The starting design is a 70-residue minibinder that lays its first and third helices against its target, an archaeal hydrogenase maturation protease.

Starting design: MKLKSSVRRILKMVAKKVSGNPSLEEQVEEIEELLDRAEEDDDSDDESRQEIIDQIIERLLDILEEAEQQ

Target: MNTLVLGIGSPIMTDDAIGLRTLEELEKMNLEGVTLQEACTSGLDLIEVMIGYDRVIIIDAIMNYGEKPGMVMVLDRDAFSNSVHGINAHEANIPSTIELGLKLAPDTFPKDIKFVAVEVNDVFTVNDKMTPEVEAALPEAVNTVLRLIKE

Computed backbone of the complex, before any changes:
């Protein structure tokens, strides 16, 4: 099984770093059959990045969805519309990008796509440090990705 | 600022999928013209550029859906 773990975000927009920070921890583990990739955008170039993988796990910040900041969730495509990057990129961008990939490359675009979403406080302040609640969620985000990889 | 070459590669993939259908081929050409005009506007802000990309995605999905129904 060929797995891509894709961390979406920005290292300088406070809690928007959570996907990238989670990737940093995963890089320390030398996971077999897993490619770790960061992305600053959620546009059409994701289609080409995802082609050729059996499974993709997307790590991203979400707002106004969970019960409290720091909550880690595994979501499907419908819930992804609350992604911080979906909001900033006109919500339908990532779900529409995935739909387009499935239509363009039905034999090679991954059909197993999971979202590890972390509820966040702030993605609007320029800051290279995450808020305390989101920082505290980092181990759970890492463990959630590891659990999905083993399934 | 120029739009990424990945958008043009996606357009080529769609063009290949709709080859032989003149109506859909014309729609792909219209998207290519939209992209060319957008690239000429170097002063576009990120919001305007994102709106153009969103329009392109939506139109490409419509084209592919119509192609599936033939």
């Amino acid at each position: 099984m060929n797995t891509l773990v894709l961390g979406i975000g920005s290292p300088i927009m406070t809690d928007d770093a959570i996907g990238l920070r989670t990737l940093e921890e995963l890089e320390k583990m030398n996971l077999e059959g897993v490619t770790l990739q960061e992305a600053c955008t959620s546009g059409l170039d994701l289609i080409e990045v995802m082609i050729g993988y059996d499974r993709v796990i997307i790590i991203d910040a979400i707002m106004n969805y969970g019960e409290k900041p720091g909550m880690v969730m595994v979501l499907d495509r419908d819930a992804f519309s609350n992604s911080v990057h979906g909001i900033n990129a006109h919500e339908a961008n990532i779900p529409s990008t995935i739909e387009l990939g499935l239509k363009l490359a039905p034999d090679t675009f991954p059909k197993d796509i999971k979202f590890v979403a972390v509820e966040v406080n702030d993605v609007f302040t320029v800051n290279d440090k995450m808020t305390p609640e989101v920082e505290a969620a980092l181990p759970e985000a890492v463990n959630t990705v590891l659990r999905l990889i083993k399934e | 600022m120029k739009l990424k070459s990945s958008v043009r590669r996606i357009l080529k993939m769609v063009a290949k999928k709709v080859s032989g259908n003149p109506s859909l081929e014309e729609q792909v050409e219209e998207i290519e013209e939209l992209l060319d005009r957008a690239e000429e506007d170097d002063d576009s802000d990120d919001e305007s550029r994102q709106e153009i990309i969103d329009q392109i995605i939506e139109r490409l999905l419509d084209i592919l859906e119509e192609a599936e129904q033939q």

On binder helix 1, Val7, Ile10, Met13 and Val14 cover target Leu44, Ile47 and Leu104. On helix 3, Ile57, Leu60, Leu61 and Leu64 follow the target helix from Ser96 to Leu104. Salt bridges join binder Lys4, Arg9 and Glu68 to target Asp45, Glu48 and Lys103, respectively. All structures and binding effects here are computed, with nothing measured experimentally.

Each mutant is built on the best design so far, and its mutations are kept only if it ranks better.

What does Lys4Asp + Val7Ile do, given that Lys4, in a loop, pairs with target Asp45 and Val7 touches target Leu44?

Prediction: The rank is essentially unchanged. Asp4 hydrogen-bonds to target Ser42, perhaps offsetting the lost salt bridge, while Ile7 keeps valine's contact.

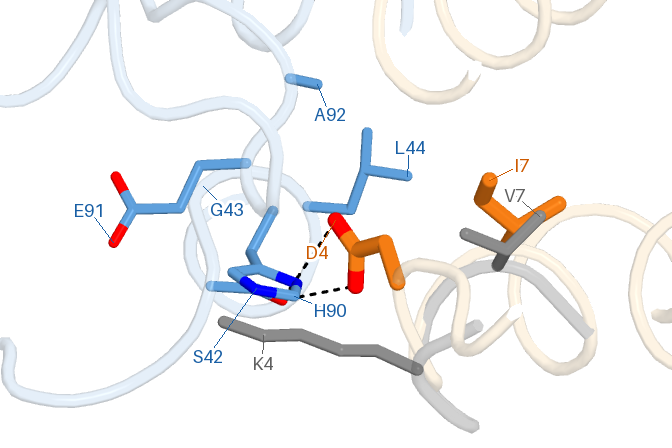
Lys4Asp + Val7Ile near target Ser42 and Leu44 (blue), old side chains (gray) overlaid on the new (orange). Dashes in these pictures mark polar contacts in a single prediction; the text follows the consensus of the predictions, so the two can differ.

How does Ile57Trp + Leu60Met fare, where Ile57 meets target Leu44 and Ser96, and Leu60 meets target Leu100?

Prediction: It ranks worse. No reliable pose emerges; tryptophan may be too bulky for isoleucine's place.

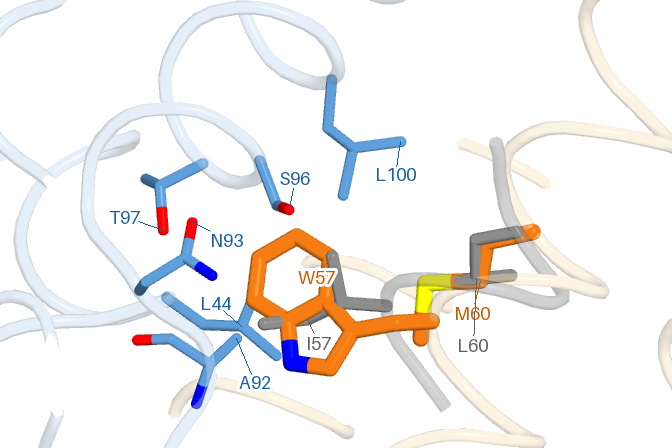
Ile57Trp + Leu60Met beside target Leu44, Ser96 and Leu100.

Binder Asp46 has no steady partner, while Leu61 contacts target Ser96, Glu99, Leu100 and Lys103. What follows from Asp46Glu + Leu61Ile?

Prediction: Predicted affinity is higher, and both mutations are kept. Neither position changes partners, but Ile57 now reaches target Leu100, and Glu65 lies against target Lys103, though near the like-charged Glu99. Isoleucine's different branching may help helix 3 settle.

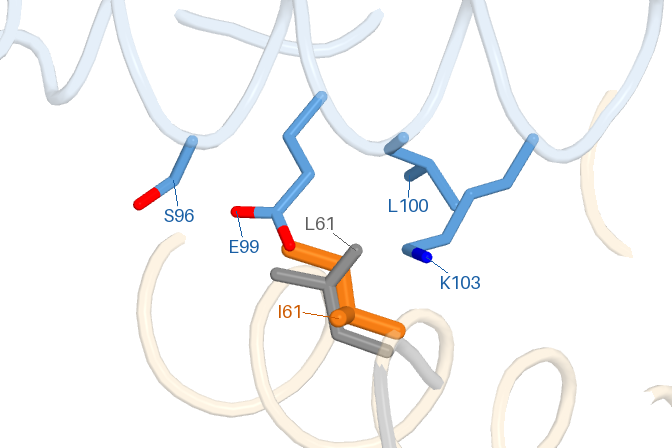
Leu61Ile among target Ser96, Glu99, Leu100 and Lys103.

What about Ile57Tyr + Glu65Trp, replacing contacts with target Leu44, Ser96 and Leu100 and a salt bridge to target Lys103?

Prediction: The mutant ranks far worse and cannot be placed with confidence. Large rings plausibly crowd the interface, and tryptophan cannot supply the charge pair.

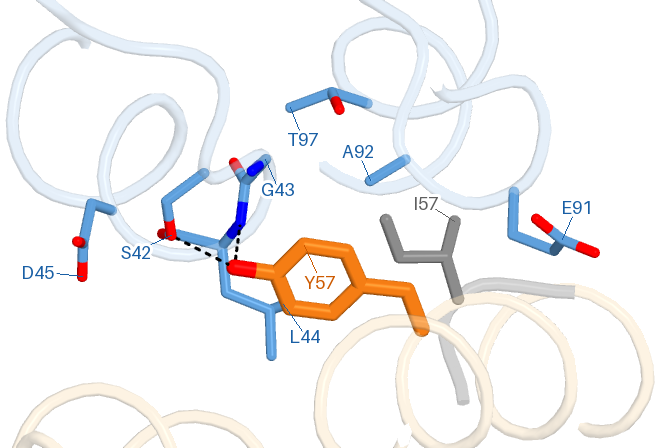
Ile57Tyr near target Gly43, Leu44 and Ala92.

Ile10 nestles among target Leu44, Ile47 and Leu104, and binder Lys17 also leans on Leu104. How does Ile10Phe + Lys17Trp compare?

Prediction: Modelled affinity is much lower. The pose is uncertain, so crowding by the aromatic rings is only a possible explanation.

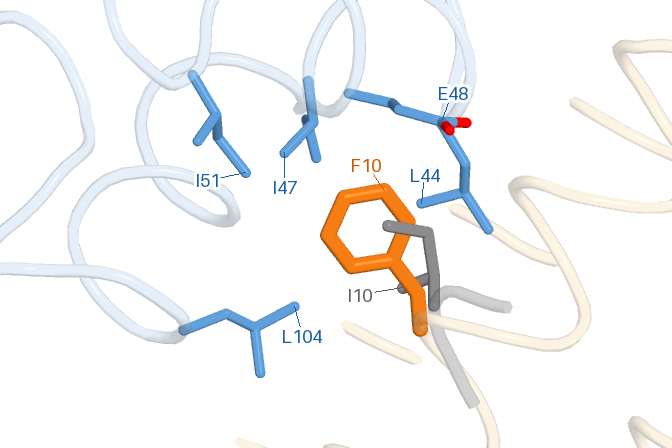
Ile10Phe with target Leu44, Ile47 and Leu104.

What if Ile10Lys + Gln50Leu changes that same isoleucine and a helix 3 glutamine that skims target Ser42 and Glu91 to Asn93?

Prediction: The pair is predicted to destabilize the complex. Lys10 pairs with target Glu48 and Leu50 meets target Ala89 and His90, but binder positions 7 and 10 both lose target Leu44. A salt bridge seems poor compensation for that hydrophobic packing.

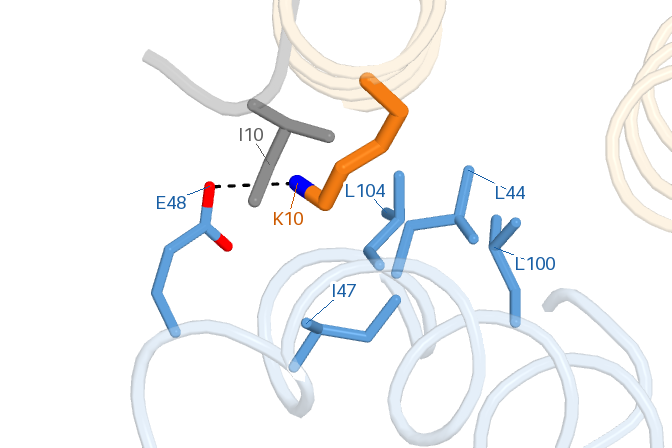
Ile10Lys beside target Leu44, Ile47 and Glu48.

Val7 touches target Leu44, Asp54 grazes target Glu91 and Asn93, and Leu60 rests on target Leu100. What comes of Val7Thr + Asp54Arg + Leu60Met?

Prediction: It ranks better, becoming the best design so far. The new residues make much the same contacts. Elsewhere, Lys17 hydrogen-bonds to the backbone of target Leu104 and Gln50 to target Asn93, although binder Ser6 loses a hydrogen bond and Glu68 its salt bridge. The gain may be indirect, and no single mutation can claim it.

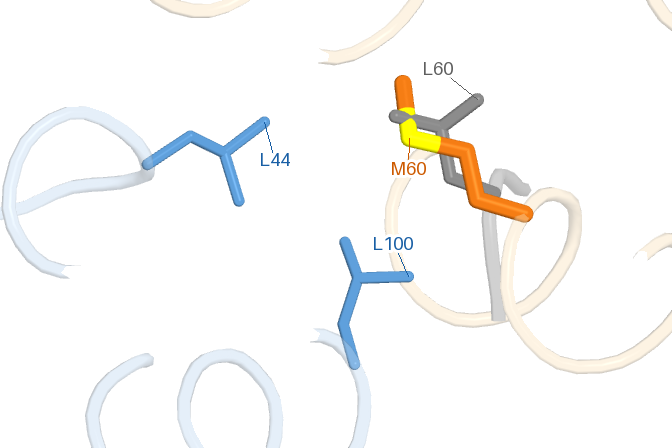
Leu60Met with target Leu44 and Leu100.

How does Arg54Asp + Ile57Val + Glu65Asn do, when Arg54 brushes target Asn93, Ile57 spans target Leu44, Asn93, Ser96 and Leu100, and Glu65 pairs with target Lys103?

Prediction: Computed affinity is lower. Asp54 stays marginal, Val57 loses target Asn93 and Leu100, and Asn65 offers target Lys103 only a hydrogen bond. Shorter reach and lost charge pairing may both contribute.

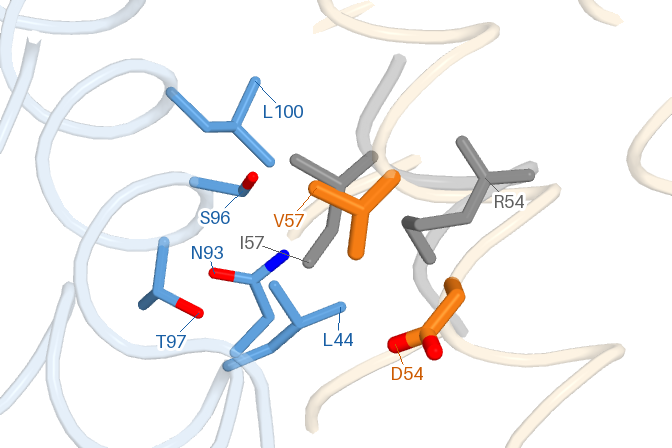
Ile57Val + Arg54Asp near target Leu44, Asn93 and Leu100.

Ile10 now contacts target Leu44, Ile47, Glu48 and Leu104, while binder Val14 just reaches Leu104. What is the effect of Ile10Thr + Val14Glu?

Prediction: This mutant ranks far worse, with no dependable pose. Polar side chains probably cover this hydrophobic patch poorly.

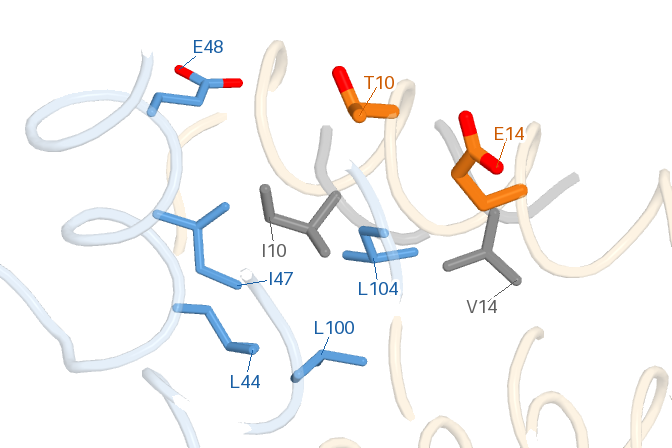
Ile10Thr + Val14Glu with target Leu44, Ile47 and Leu104.

And Val14Leu + Ile61Phe + Glu65Val? Val14 skims target Leu104, Ile61 sits against target Glu99, Leu100 and Lys103, and binder Glu65 pairs with that lysine.

Prediction: Predicted affinity falls sharply. Leu14 presses on target Leu104 and Phe61 adds target Ser96, but Val65 loses the salt bridge, and binder Lys17 and Gln50 lose their hydrogen bonds. The larger side chains may nudge the binder out of position.

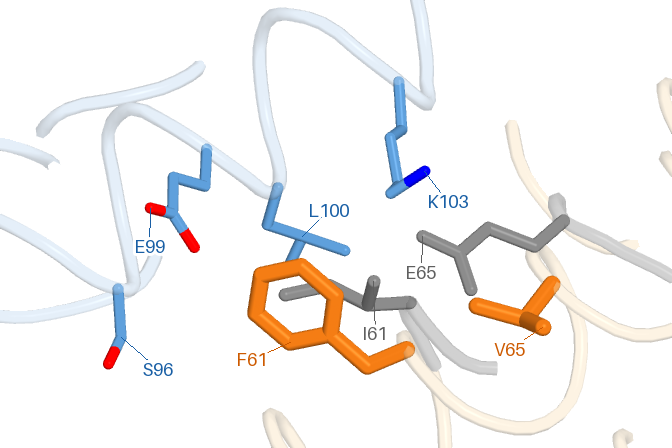
Ile61Phe + Glu65Val beside target Glu99, Leu100 and Lys103.

Ile10 and Ile57 converge on target Leu44 from different helices. Where does Ile10Gln + Ile57Leu land?

Prediction: It ranks much worse. Gln10 hydrogen-bonds to target Asp45, and Leu57 retains only target Asn93 and Ser96. Neither touches target Leu44, which suggests that covering it matters.

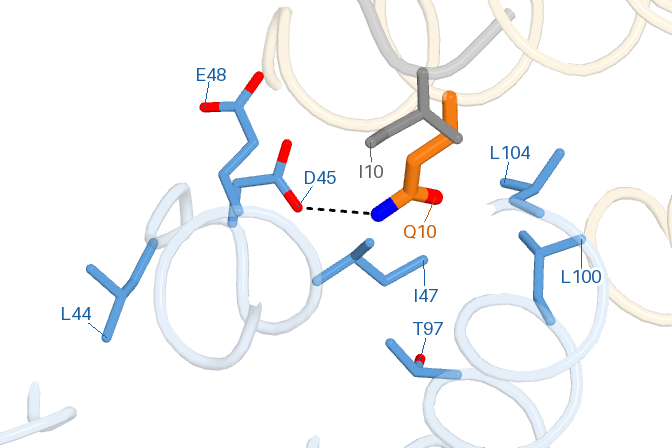
Ile10Gln among target Leu44, Asp45, Ile47 and Leu100.

What happens with Ile10Trp + Gln50Asn, given Ile10's place between target Leu44 and Leu104, and Gln50's hydrogen bond to target Asn93?

Prediction: The mutations are predicted to destabilize the complex greatly. Trp10 gains target Ile51 but gives up Leu44, and Asn50 bonds instead to the backbone of target Ala89 and His90. The ring probably cannot fit where isoleucine does.

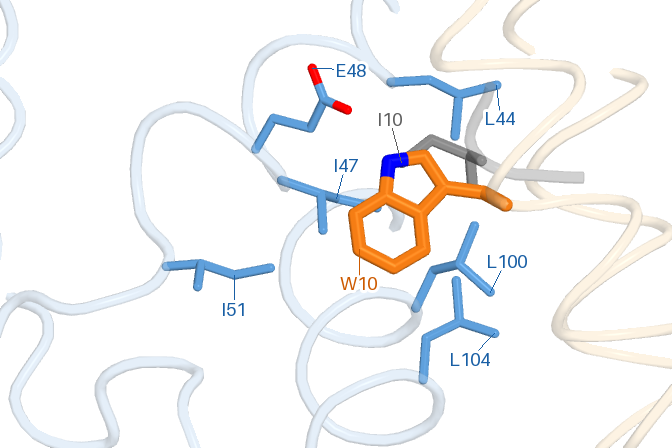
Ile10Trp with target Leu44, Ile47, Ile51 and Leu104.

On helix 3, Ile53 and Arg54 graze target Asn93, and binder Glu58 has no steady partner. What does Ile53Leu + Arg54Gln + Glu58Leu bring?

Prediction: Predicted affinity stays about level, so none is kept. Leu53 meets target Ala92, and Gln54 hydrogen-bonds to target Ser96, which binder Leu58 brushes. Gln50 trades target Asn93 for Glu91, so gains and losses may cancel.

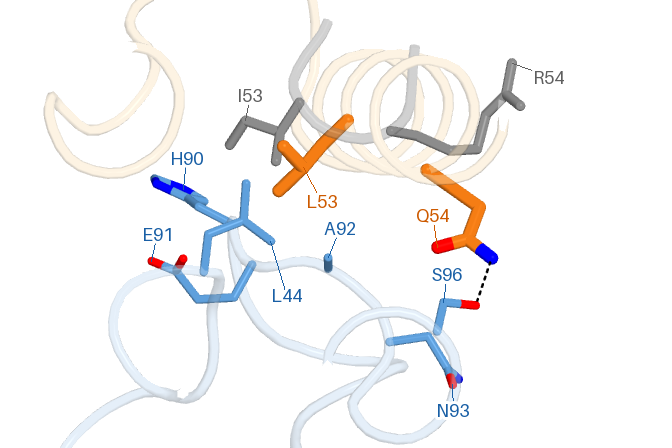
Ile53Leu + Arg54Gln near target Ala92, Asn93 and Ser96.

How about Arg54His + Leu64Gln, with Arg54 hardly reaching target Asn93 and Leu64 lying across target Lys103 and Leu104?

Prediction: The rank is far worse, and the pose is unresolved. Losing hydrophobic cover at position 64 is a plausible cause.

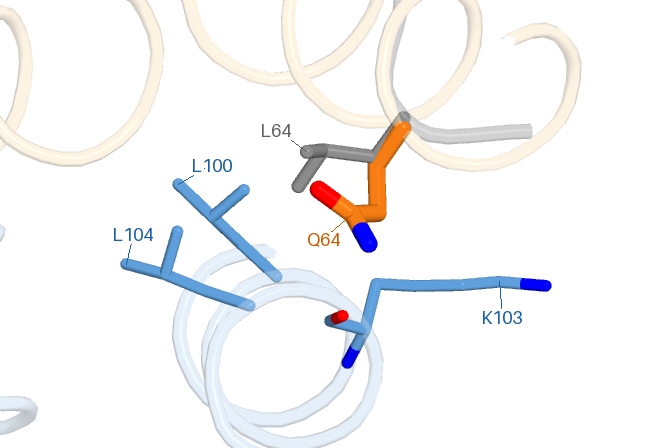
Leu64Gln overlaid on the earlier pose, by target Leu100, Lys103 and Leu104.

Leu3, in a binder loop, makes no lasting contact, and Ile53 skims target Asn93. What results from Leu3Phe + Ile53Leu?

Prediction: The pair is predicted to stabilize the complex and is carried forward. Phe3 still has no steady partner and Leu53 only grazes target Gly43 and Asn93, so the contacts do not explain the gain.

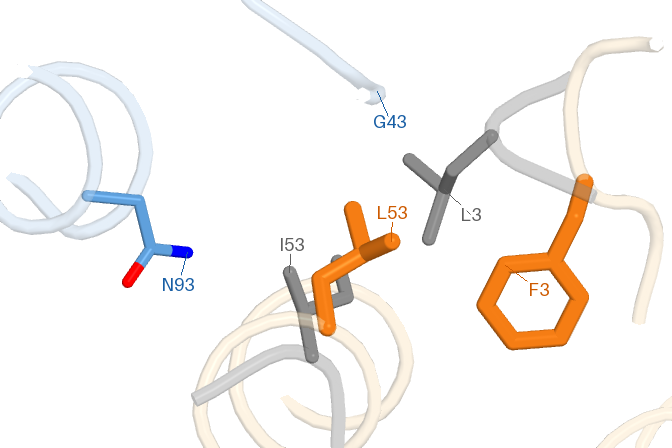
Ile53Leu + Leu3Phe with target Gly43 and Asn93.

Arg9 and Glu65 form salt bridges with target Glu48 and Lys103, although binder Glu65 also lies near target Glu99. How does Arg9Glu + Glu65Ala fare?

Prediction: Expected affinity is lower. Glu9 faces a like charge in target Glu48, and Ala65 scarcely reaches target Lys103. Losing the charge pairs apparently outweighs any relief near target Glu99.

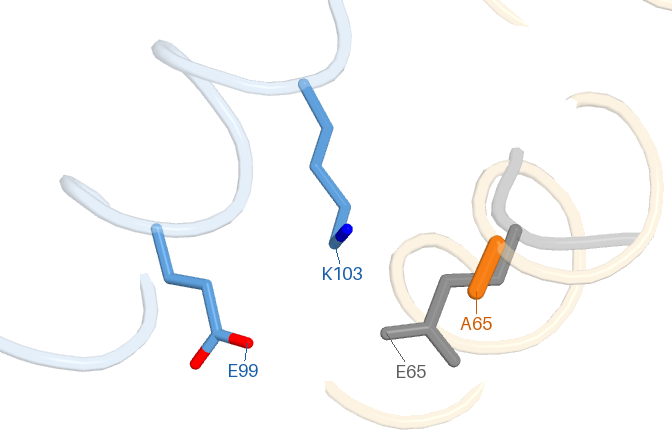
Glu65Ala beside target Glu99 and Lys103.

What does Glu46Arg + Leu64Phe do, where binder Glu46 lacks a steady contact and Leu64 covers target Lys103 and Leu104?

Prediction: It ranks worse. Arg46 brushes target Ala89 and Phe64 adds target Leu100, but binder Gln50 loses its hydrogen bond and Glu65 its packing against target Lys103. Accommodating the ring may disturb other contacts.

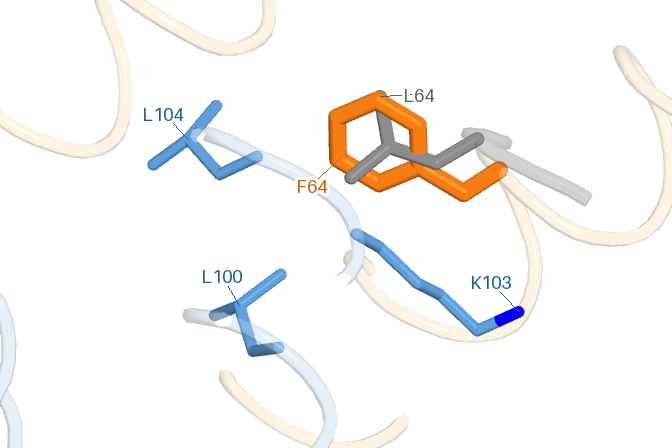
Leu64Phe with target Leu100, Lys103 and Leu104.

Met60 rests on target Leu100, and Ile61 on target Glu99, Leu100 and Lys103. What follows from Met60Val + Ile61His?

Prediction: Modelled affinity is far lower. Val60 keeps its partner, while His61 hydrogen-bonds to target Ser96 but leaves Lys103. Binder Ile10 loses target Leu104, suggesting that these helix 3 mutations also unsettle helix 1.

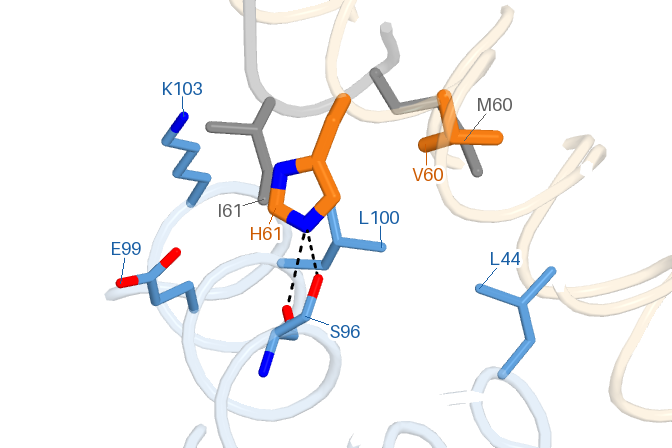
Ile61His + Met60Val near target Ser96, Glu99 and Leu100.

The best design overall carries Leu3Phe + Val7Thr + Asp46Glu + Ile53Leu + Asp54Arg + Leu60Met + Leu61Ile. It ranks far better than the start, and its interface is predicted with confidence.

Final design: MKFKSSTRRILKMVAKKVSGNPSLEEQVEEIEELLDRAEEDDDSDEESRQEILRQIIERMIDILEEAEQQ

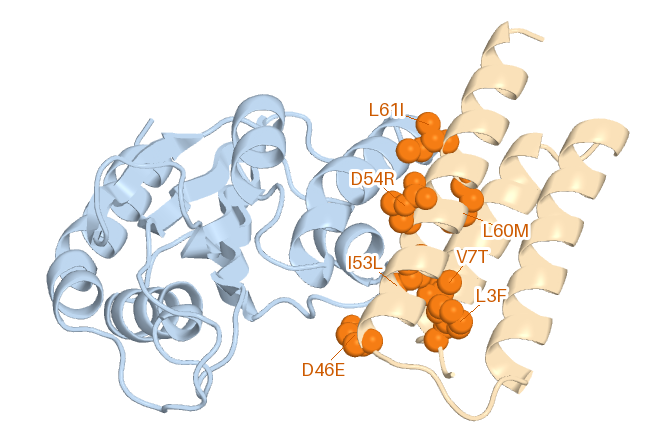
The final complex, with the target pale blue, the binder pale orange and mutated side chains as orange spheres.

Against this target, the predictions favor medium-sized hydrophobic side chains over Leu44, Ile47, Leu100 and Leu104. Binder Ile10, Ile57 and Ile61 carry that packing, supported by Met13, Val14, Met60 and Leu64. Around it, they favor complementary charges: binder Lys4, Arg9 and Glu65 opposite target Asp45, Glu48 and Lys103, though the first pair appears replaceable. Hydrogen bonds from binder Lys17 to the backbone of target Leu104, and from Gln50 to target Asn93, complete the rim.

The predictions disfavor aromatic or polar replacements at binder positions 10, 57, 61 and 64, valine or leucine at 57, and removing the charge at 65, although each was tested only alongside other mutations. An added contact seems worth little here if it costs the fit over the target's leucines.